The starting design is a 69-residue minibinder with three helices, and its target is a putative bacterial enzyme related to lactoylglutathione lyase. The binder's second and third helices lie against a helix near the target's C-terminus, and the second also reaches neighbouring strands and loops.

Target sequence: MILAHRHVLAVPDLARSCAFYQQALGFAVHEMGDPGWRWLERDGCVLMLGECPEALPAQELGDHGYFAYWEVDDVQLAYERALAAGAEILKPPTTEAWGMKEMALRTVDGHRLVLGQDLQPRVELAVRMRAAFTRAAQQQA

Starting binder sequence: SLSPSEQFEPLADRLEAAVDAGDAVAINAILRQMDLHITRHGLYAEFAPRMTRLLDQAEPILREAERRQ

Co-folded model of the target and the binder:
Amino acid sequence: MILAHRHVLAVPDLARSCAFYQQALGFAVHEMGDPGWRWLERDGCVLMLGECPEALPAQELGDHGYFAYWEVDDVQLAYERALAAGAEILKPPTTEAWGMKEMALRTVDGHRLVLGQDLQPRVELAVRMRAAFTRAAQQQA
Amino acid sequence: SLSPSEQFEPLADRLEAAVDAGDAVAINAILRQMDLHITRHGLYAEFAPRMTRLLDQAEPILREAERRQ
């Protein structure tokens, strides 16, 4: 059983990377007790950034390396925030044939990231949630 | 520092507005946020009356939108 997951990224300038994720992507930044590391968190999404001054920019290691796909509630809003903070936009919000509205960006460190919003209305979630609330009400009676 | 219940109330208000607007995409997005929150904090009994009503209203909107895809 895998009990947890986190993104782990090597970055050449920790302060610069933290500022980018804060401003462009809305992360809170926490210290970890080791000055060469930071813990970034938003909505349960975690990045561990490690400072490595000798790290090559990520785009020099191959231009197909996305480190993550993040599903978001409003990709247009995420796009506007990232653009205003100076993020390099690789793909603007685009509705795809598989029912997602997706954008892609490159971070200040050269890492590539996809943000996607599910546009497909799905009754299954509502039905499952409805059953859970009904069950809870019956147990309270 | 809002309690889990106080954090859930704005989501329920947004869901009600989305249901009133017939906005199936918004309903789905809000329900996904609510599902994560309520599962984490176990608020089912507290919100059962309101959520049962809103989900009963949302279901036909979502079924129609899903059928049209």

All structures and outcomes here are computed predictions that no measurement has verified.

Binder L31 and L55 cover target A126 and M129, while binder I38, Y44, A48 and M51 surround target F133. Binder R32 pairs with the acidic target residues E71 and D118. Each mutant is built on and compared with the working design, meaning the best so far. Substitutions are always in the binder, and any residue numbered above 69 is the target's.

Binder L31 rests on target L125, A126 and M129, M51 on F133, A65 on P121, and Q69 on Q120 and the backbone of P121. Should we expect L31Y+M51V+A65F+Q69R to boost binding? No, expect a steep decline. The mutant cannot be placed reliably on the target. Tyrosine may be too bulky for the leucine's site, but any of the four substitutions could be responsible.

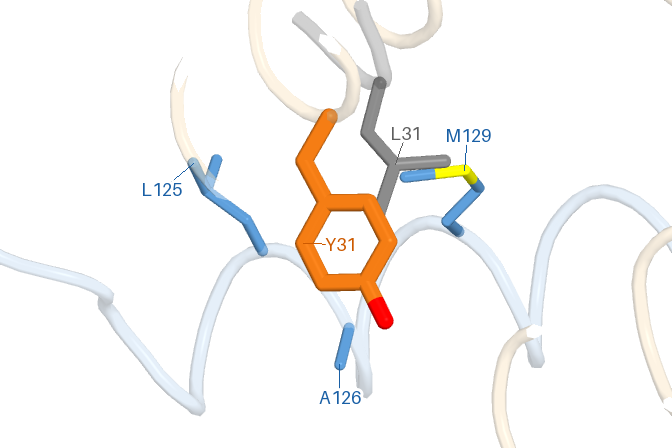
L31Y is shown with the old side chain in gray, the new one in orange, and target L125, A126 and M129 in blue. These views use one predicted model apiece and draw its polar contacts as dashes; the text follows the consensus of the predictions, so the two can differ.

Binder D35 touches target L125 and M129 and forms a salt bridge with R128, I38 touches F133, and E59 grazes V123 and V127. Is D35K+I38W+E59I enhancing, neutral or detrimental for affinity? Neutral, by prediction, and it is not kept. K35 retains only L125, W38 meets M129 and A132, and I59 covers A126 and V127. The new hydrophobic packing may offset the lost R128 bridge and F133 contact.

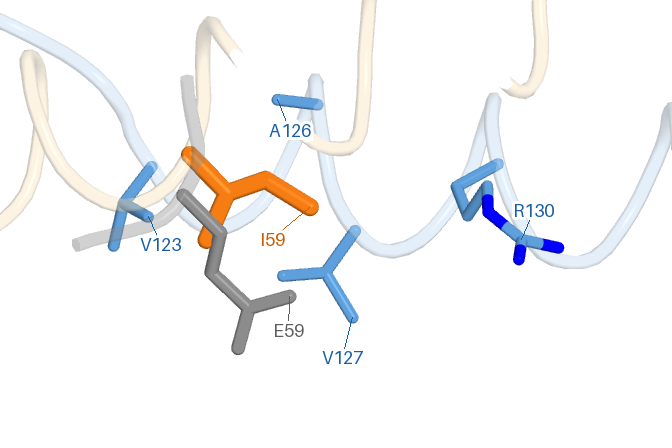
E59I is shown with target V123, A126, V127 and R130.

Binder A24 sits against target P121, V25 brushes L119 and P121, and Y44 covers A132, F133 and A136. How does A24M+V25F+Y44L compare with the working design? It matches it closely in predicted affinity and is set aside. M24 keeps P121 and F25 reaches L119, but L44 hardly meets F133. A gain at one end of the interface may cancel a loss at the other.

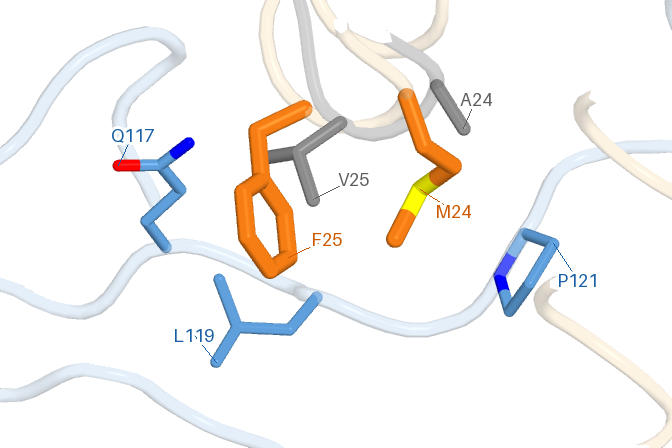
V25F and A24M are shown with target Q117, L119 and P121.

Binder R32 bridges to target E71 and D118 and leans on L125, A45 skims A136 and Q140, and D56 pairs with R130. Does R32K+A45K+D56R hurt binding? No, it is predicted to help greatly, and this becomes the working design. K32 keeps both salt bridges, K45 hydrogen-bonds to the backbone of target Q139, and binder N28 gains a hydrogen bond to D118. The shorter lysine may fit the acidic patch better, though no substitution is tested alone. R56 puts a positive charge beside target R130, which does not explain a gain.

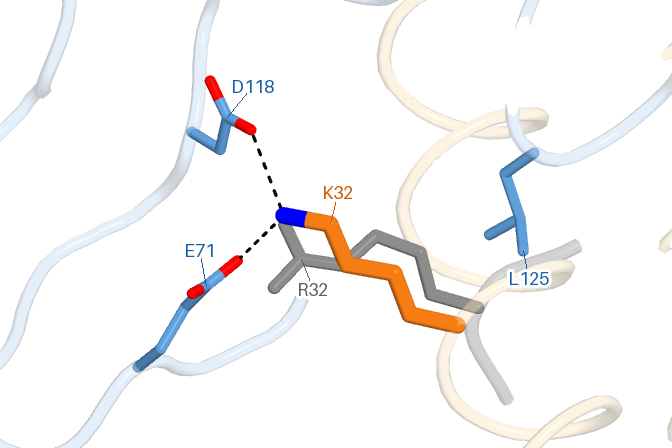
R32K is shown with target E71, D118 and L125.

Binder M34 lightly touches target M129, H41 has no lasting partner, and Y44 covers A132, F133 and A136. Is binding gained or reduced with M34Q+H41Y+Y44H? Greatly reduced, the model predicts, and no dependable arrangement emerges. A polar glutamine at position 34 may disturb the hydrophobic packing around the second helix.

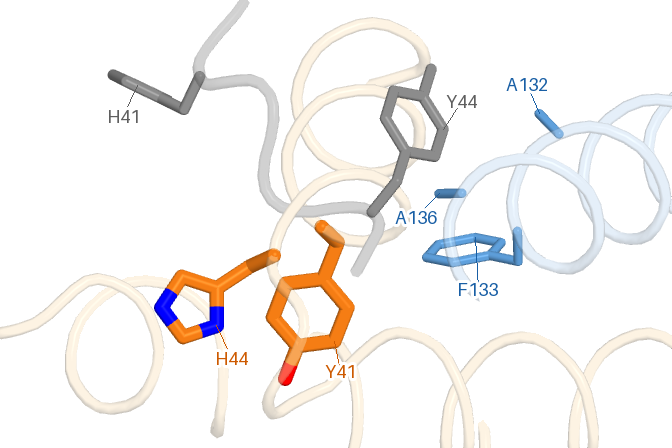
Y44H and H41Y are overlaid on the earlier pose, with target A132, F133 and A136.

Binder F47 grazes target F133, M51 rests on it, and R63 touches V123. E66 pairs with target R122 and hydrogen-bonds to the backbone of V123. True or false: F47Y+M51R+R63S+E66L changes binding very little? False; predicted binding deteriorates sharply. The new contacts are uncertain, but putting a charged arginine into the cluster around F133 is a plausible cause.

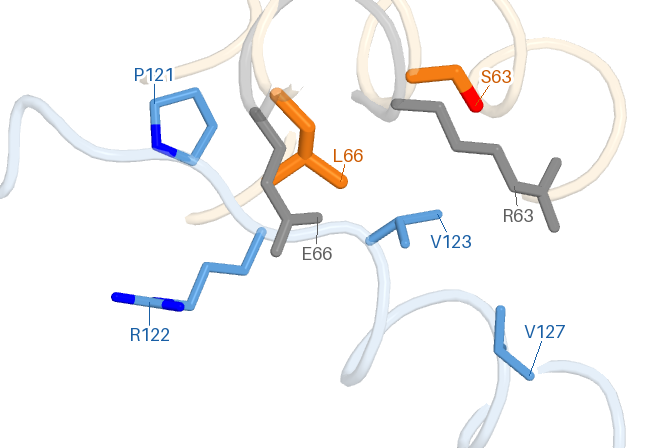
E66L and R63S are overlaid on the earlier pose, with target P121, R122, V123 and V127.

Binder K45 bonds to the backbone of target Q139, and F47 skims F133. E59 now lies along target V123 and V127 and pairs with R130. Should we expect K45R+F47Y+E59R to boost binding? No, expect a large decline. The model finds no convincing placement. Arginine at position 59 would turn an attraction to R130 into a repulsion, which may contribute.

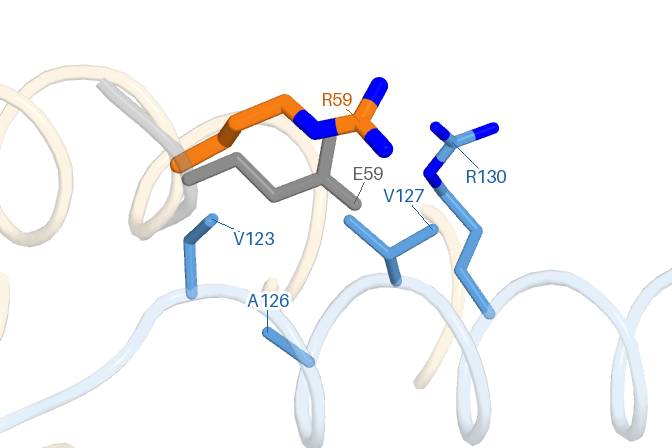
E59R is overlaid on the earlier pose, with target V123, A126, V127 and R130.

Binder N28 hydrogen-bonds to target D118 and touches P121, K32 pairs with E71 and D118, and K45 bonds to Q139. How would you classify N28W+K32N+K45L: enhancing, neutral or detrimental? Strongly detrimental to computed affinity. W28 leans on R122, N32 only grazes L125, and L45 touches Q140. Such packing seems a poor exchange for hydrogen bonds and salt bridges.

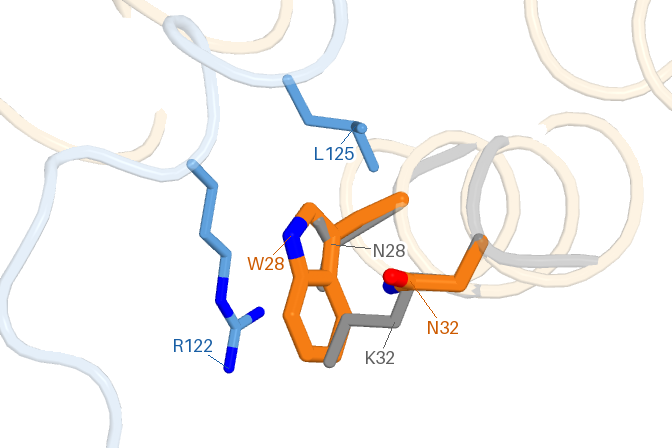
N28W and K32N are shown with target R122 and L125, the old binder overlaid on the new pose.

Binder I27 and Q33 have no stable hold on the target, while E66 engages target R122 and the backbone of V123. How does I27V+Q33R+E66R compare with the working design? It outperforms it in predicted affinity and takes its place. V27 stays off the interface, R33 forms a salt bridge with target D73, and R66 lies over P121 and V123 while pairing with E124. Binder N28 now bonds to the backbone of D118, Q120 and R122. Matching arginines to acidic residues probably helps, although the credit cannot be divided.

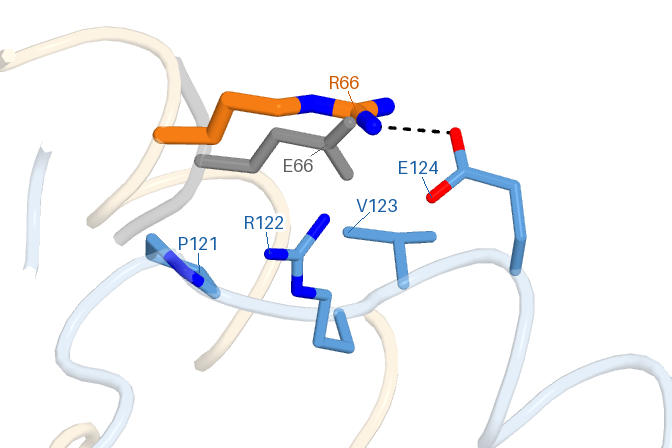
E66R is shown with target P121, R122, V123 and E124.

Binder V19 has no regular target partner, I38 touches target F133, and T52 touches R130. Does V19I+I38Q+T52I hurt binding? No, it is predicted to be essentially neutral, and it is not adopted. I19 finds no partner either, Q38 still meets F133, and I52 spreads across R130, F133 and T134. Binder Y44 loses A132 and F133 as binder L43 picks them up, so the packing may be more rearranged than improved.

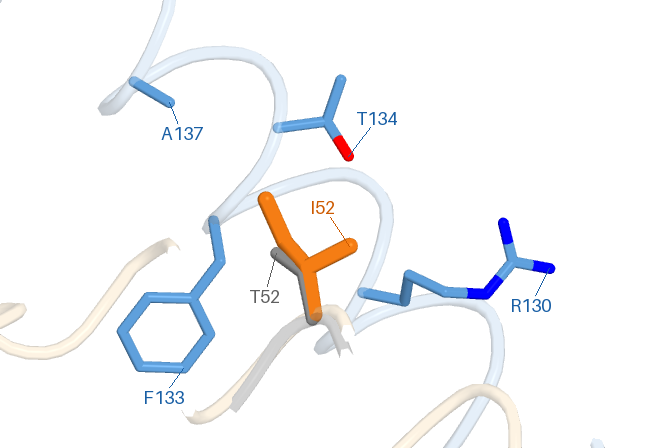
T52I is shown with target R130, F133, T134 and A137.

Binder M34 brushes target M129, T52 meets R130, and R63 lies on V123. Is binding gained or reduced with M34Q+T52I+R63E? Reduced by a wide margin in the prediction, with no trustworthy contacts to inspect. T52I is tolerated in the previous mutant, so suspicion falls on the polar M34Q or the charge reversal R63E.

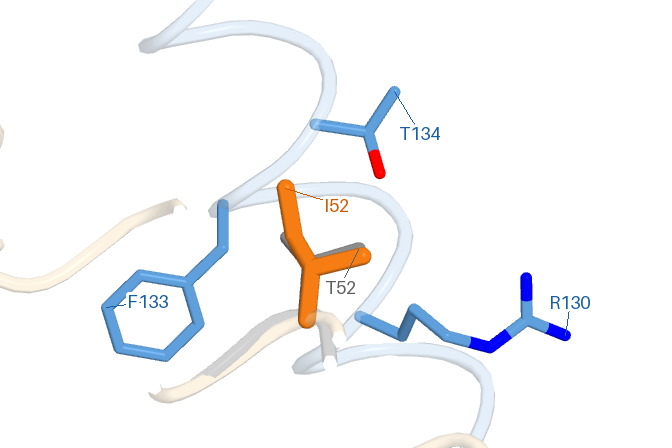
T52I is overlaid on the earlier pose, with target R130, F133 and T134.

Binder Y44 covers target A132 and F133, T52 meets R130, and neither Q57 nor I61 holds the target. True or false: Y44H+T52I+Q57R+I61V changes binding very little? False; predicted binding improves, and all four substitutions are carried forward. I52 settles on F133 and T134, H44 only skims F133, and R57 and V61 stay off the interface. Binder F8 now reaches F133, and binder M34 and I38 reach M129. Closer hydrophobic packing may outweigh the loss of the D35 bridge to R128 and the K45 bond to Q139. T52I brings no gain in its earlier combinations, so it cannot take sole credit.

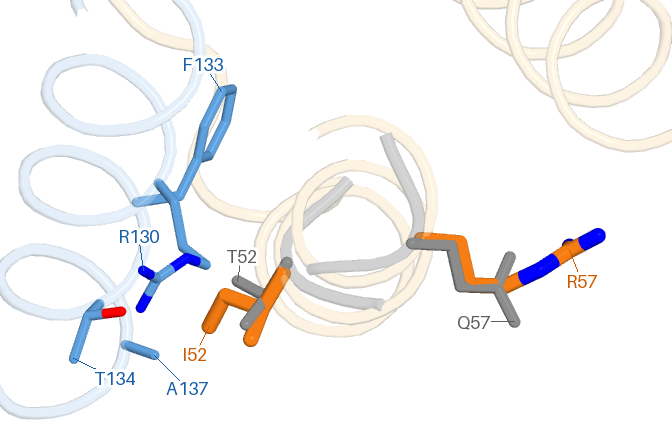
T52I and Q57R are shown with target R130, F133, T134 and A137.

Binder R40 grazes the target's D43 and G44, L55 covers target A126, M129 and R130, and E59 touches V127 and pairs with R130. Should we expect R40V+L55P+E59R to boost binding? No, a severe decline is likely. The binder's placement becomes uncertain. Proline lacks the backbone hydrogen that a helix needs and probably distorts the third helix, while R59 would again face a like charge.

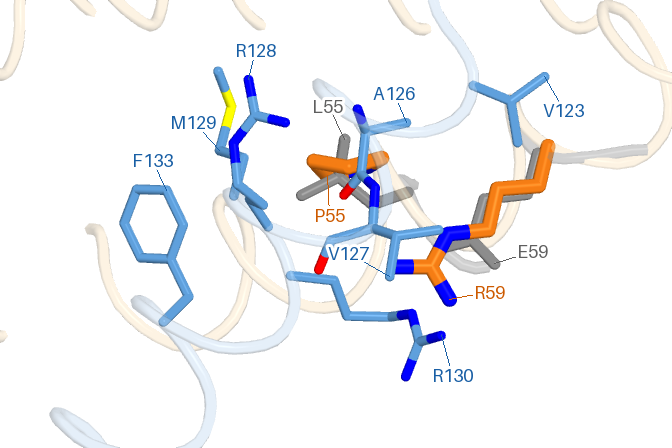
L55P and E59R are overlaid on the earlier pose, with target residues including A126, V127, M129 and R130.

Binder V25 skims target Q117 and L119, D35 touches L125, and E59 holds V127 and R130. Is V25S+D35E+E59M enhancing, neutral or detrimental? Highly detrimental to modelled affinity. S25 grazes Q117, E35 keeps L125 and pairs with R128, and M59 lies across A126, V127 and R130. The contacts hardly explain so large a fall, though removing E59 may leave the repulsion between binder R56 and target R130 unbalanced.

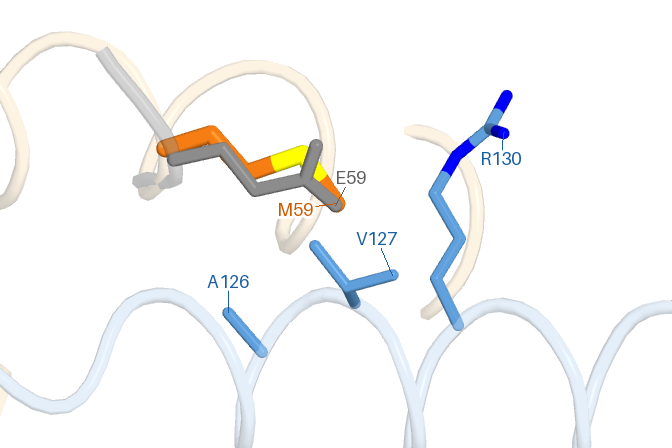
E59M is shown with target A126, V127 and R130.

Binder K32 pairs with target E71 and D118 near R122, F47 brushes F133, and R56 sits close to R130. How does K32R+F47V+R56K compare with the working design? It falls short in predicted affinity. R32 keeps both bridges and adds L125, V47 touches F133, and K56 scarcely reaches R130. These contacts offer no clear reason for the decline.

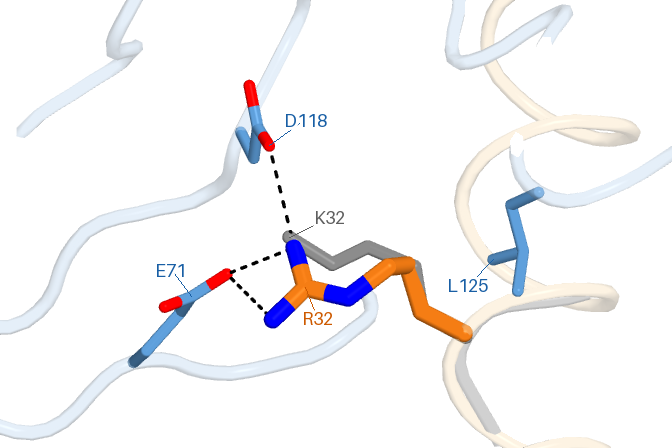
K32R is shown with target E71, D118 and L125.

Binder N28 bonds to the backbone of target D118, Q120 and R122, R33 pairs with D73, and K45 now only grazes A136. Does N28S+R33V+K45Q hurt binding? Yes, binding is expected to suffer badly. S28 touches R122 without those hydrogen bonds, V33 lets go of D73, and Q45 rests on A136. Serine is probably too short to span the target's loop, and valine cannot form a salt bridge.

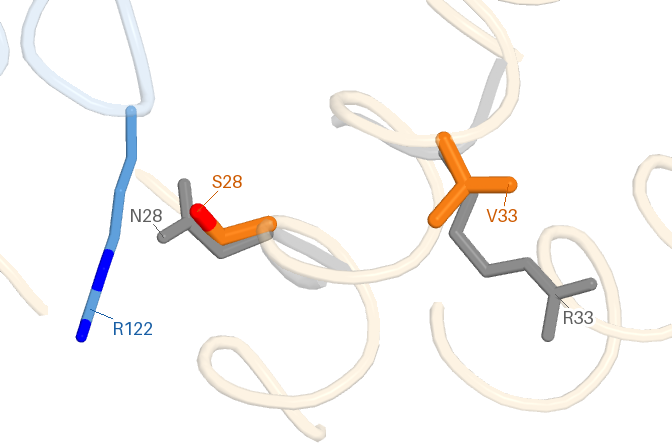
N28S and R33V are shown with target R122, the old binder overlaid on the new pose.

Binder M34 now rests on target M129 and R63 on V123, while P10 and T39 make no lasting contact. Is binding gained or reduced with P10Q+M34Q+T39E+R63E? Sharply reduced, by prediction, and the complex is poorly defined. Every mutant carrying M34Q behaves this way, which suggests that the position needs a hydrophobic side chain. R63E remains a suspect too.

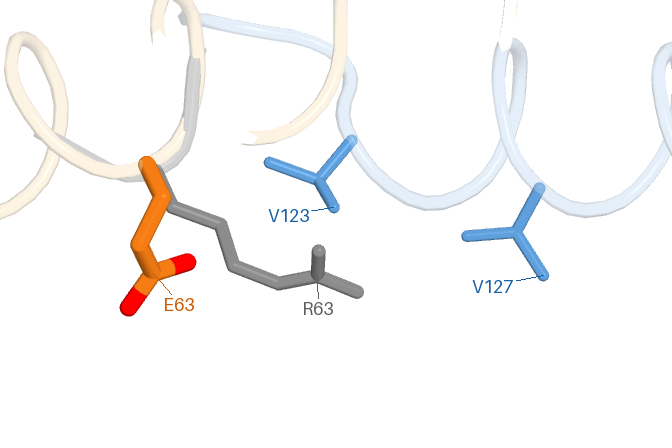
R63E is overlaid on the earlier pose, with target V123 and V127.

Binder N28 holds the target backbone at D118, Q120 and R122, D35 touches L125, M51 meets F133, and R56 lies near R130. True or false: N28H+D35I+M51L+R56Y changes binding very little? False; computed binding deteriorates greatly, and no reliable structure results. Histidine may be unable to reproduce the hydrogen bonds of asparagine's compact amide, although the other substitutions could also matter.

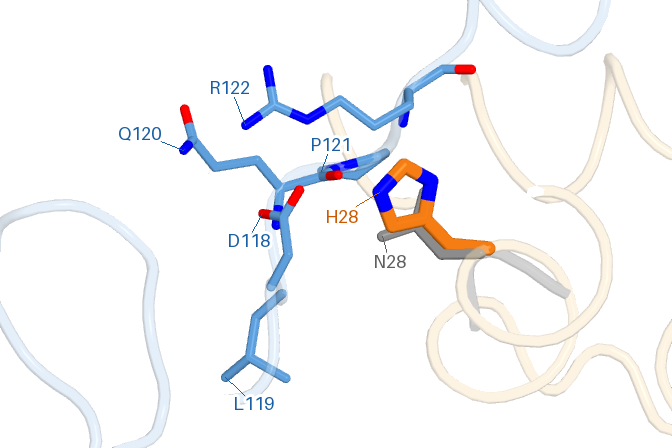
N28H is overlaid on the earlier pose, with target D118 through R122.

Binder K32 bridges to target E71 and D118, K45 skims A136, and E59 touches V127 and pairs with R130. Should we expect K32R+K45A+E59V to boost binding? No, expect a decline. R32 keeps its bridges but presses against the positive R122, A45 touches Q140, and V59 covers A126 and V127 without the R130 bridge. That loss may matter. Both mutants that restore R32 also fall short, hinting that lysine suits this site better.

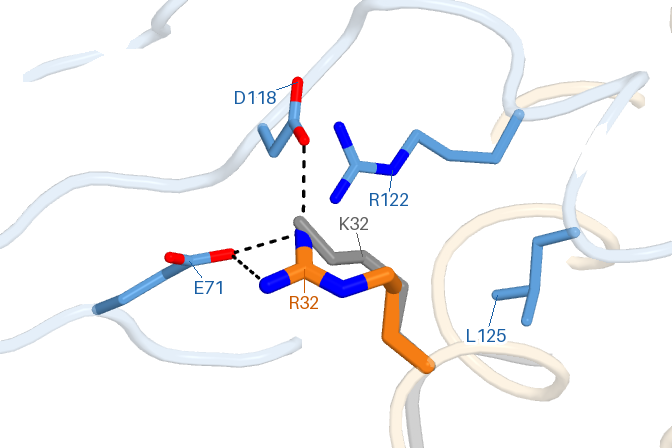
K32R is shown with target E71, D118, R122 and L125.

The best design overall combines R32K+A45K+D56R, I27V+Q33R+E66R and Y44H+T52I+Q57R+I61V. It is predicted to bind far better than the starting design, and its interface is modelled with confidence.

Final binder sequence: SLSPSEQFEPLADRLEAAVDAGDAVAVNAILKRMDLHITRHGLHKEFAPRMIRLLRRAEPVLREARRRQ

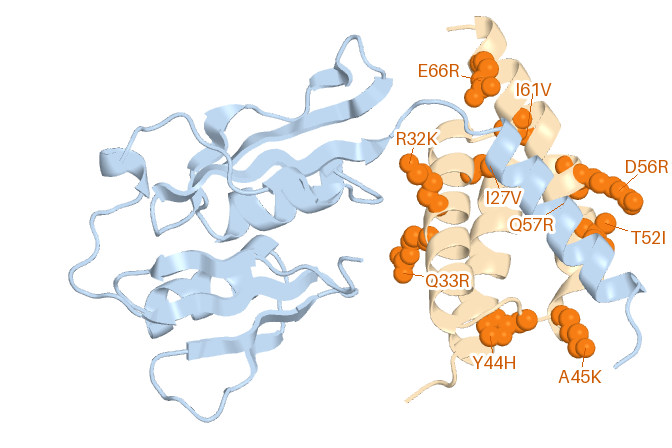
The final complex is shown with the target in pale blue, the binder in pale orange, and side chains that differ from the start as orange spheres.

The predictions favor a hydrophobic binder face against the target's helix. Binder L31, M34, I38 and L55 enclose target M129, while binder F8, I38, L43, A48, M51 and I52 surround target F133. Toward the binder's C-terminus, L62, A65 and the long side chains of R63 and R66 cover target P121 and V123.

Around that face, they favor well-matched polar groups: asparagine at binder position 28 for the target backbone from D118 to R122, lysine at 32 for E71 and D118, arginine at 33 for D73, and glutamate at 59 for R130. Binder positions 38 and 44 tolerate several kinds of side chain.

Because substitutions always come in groups, the warnings are inferences. The predictions argue against replacing binder N28 or M51, making position 34 polar, putting an acid at 63 or placing proline within the third helix. They also argue against removing E59 once it pairs with target R130. Extra packing that costs one of these polar anchors is not expected to improve binding.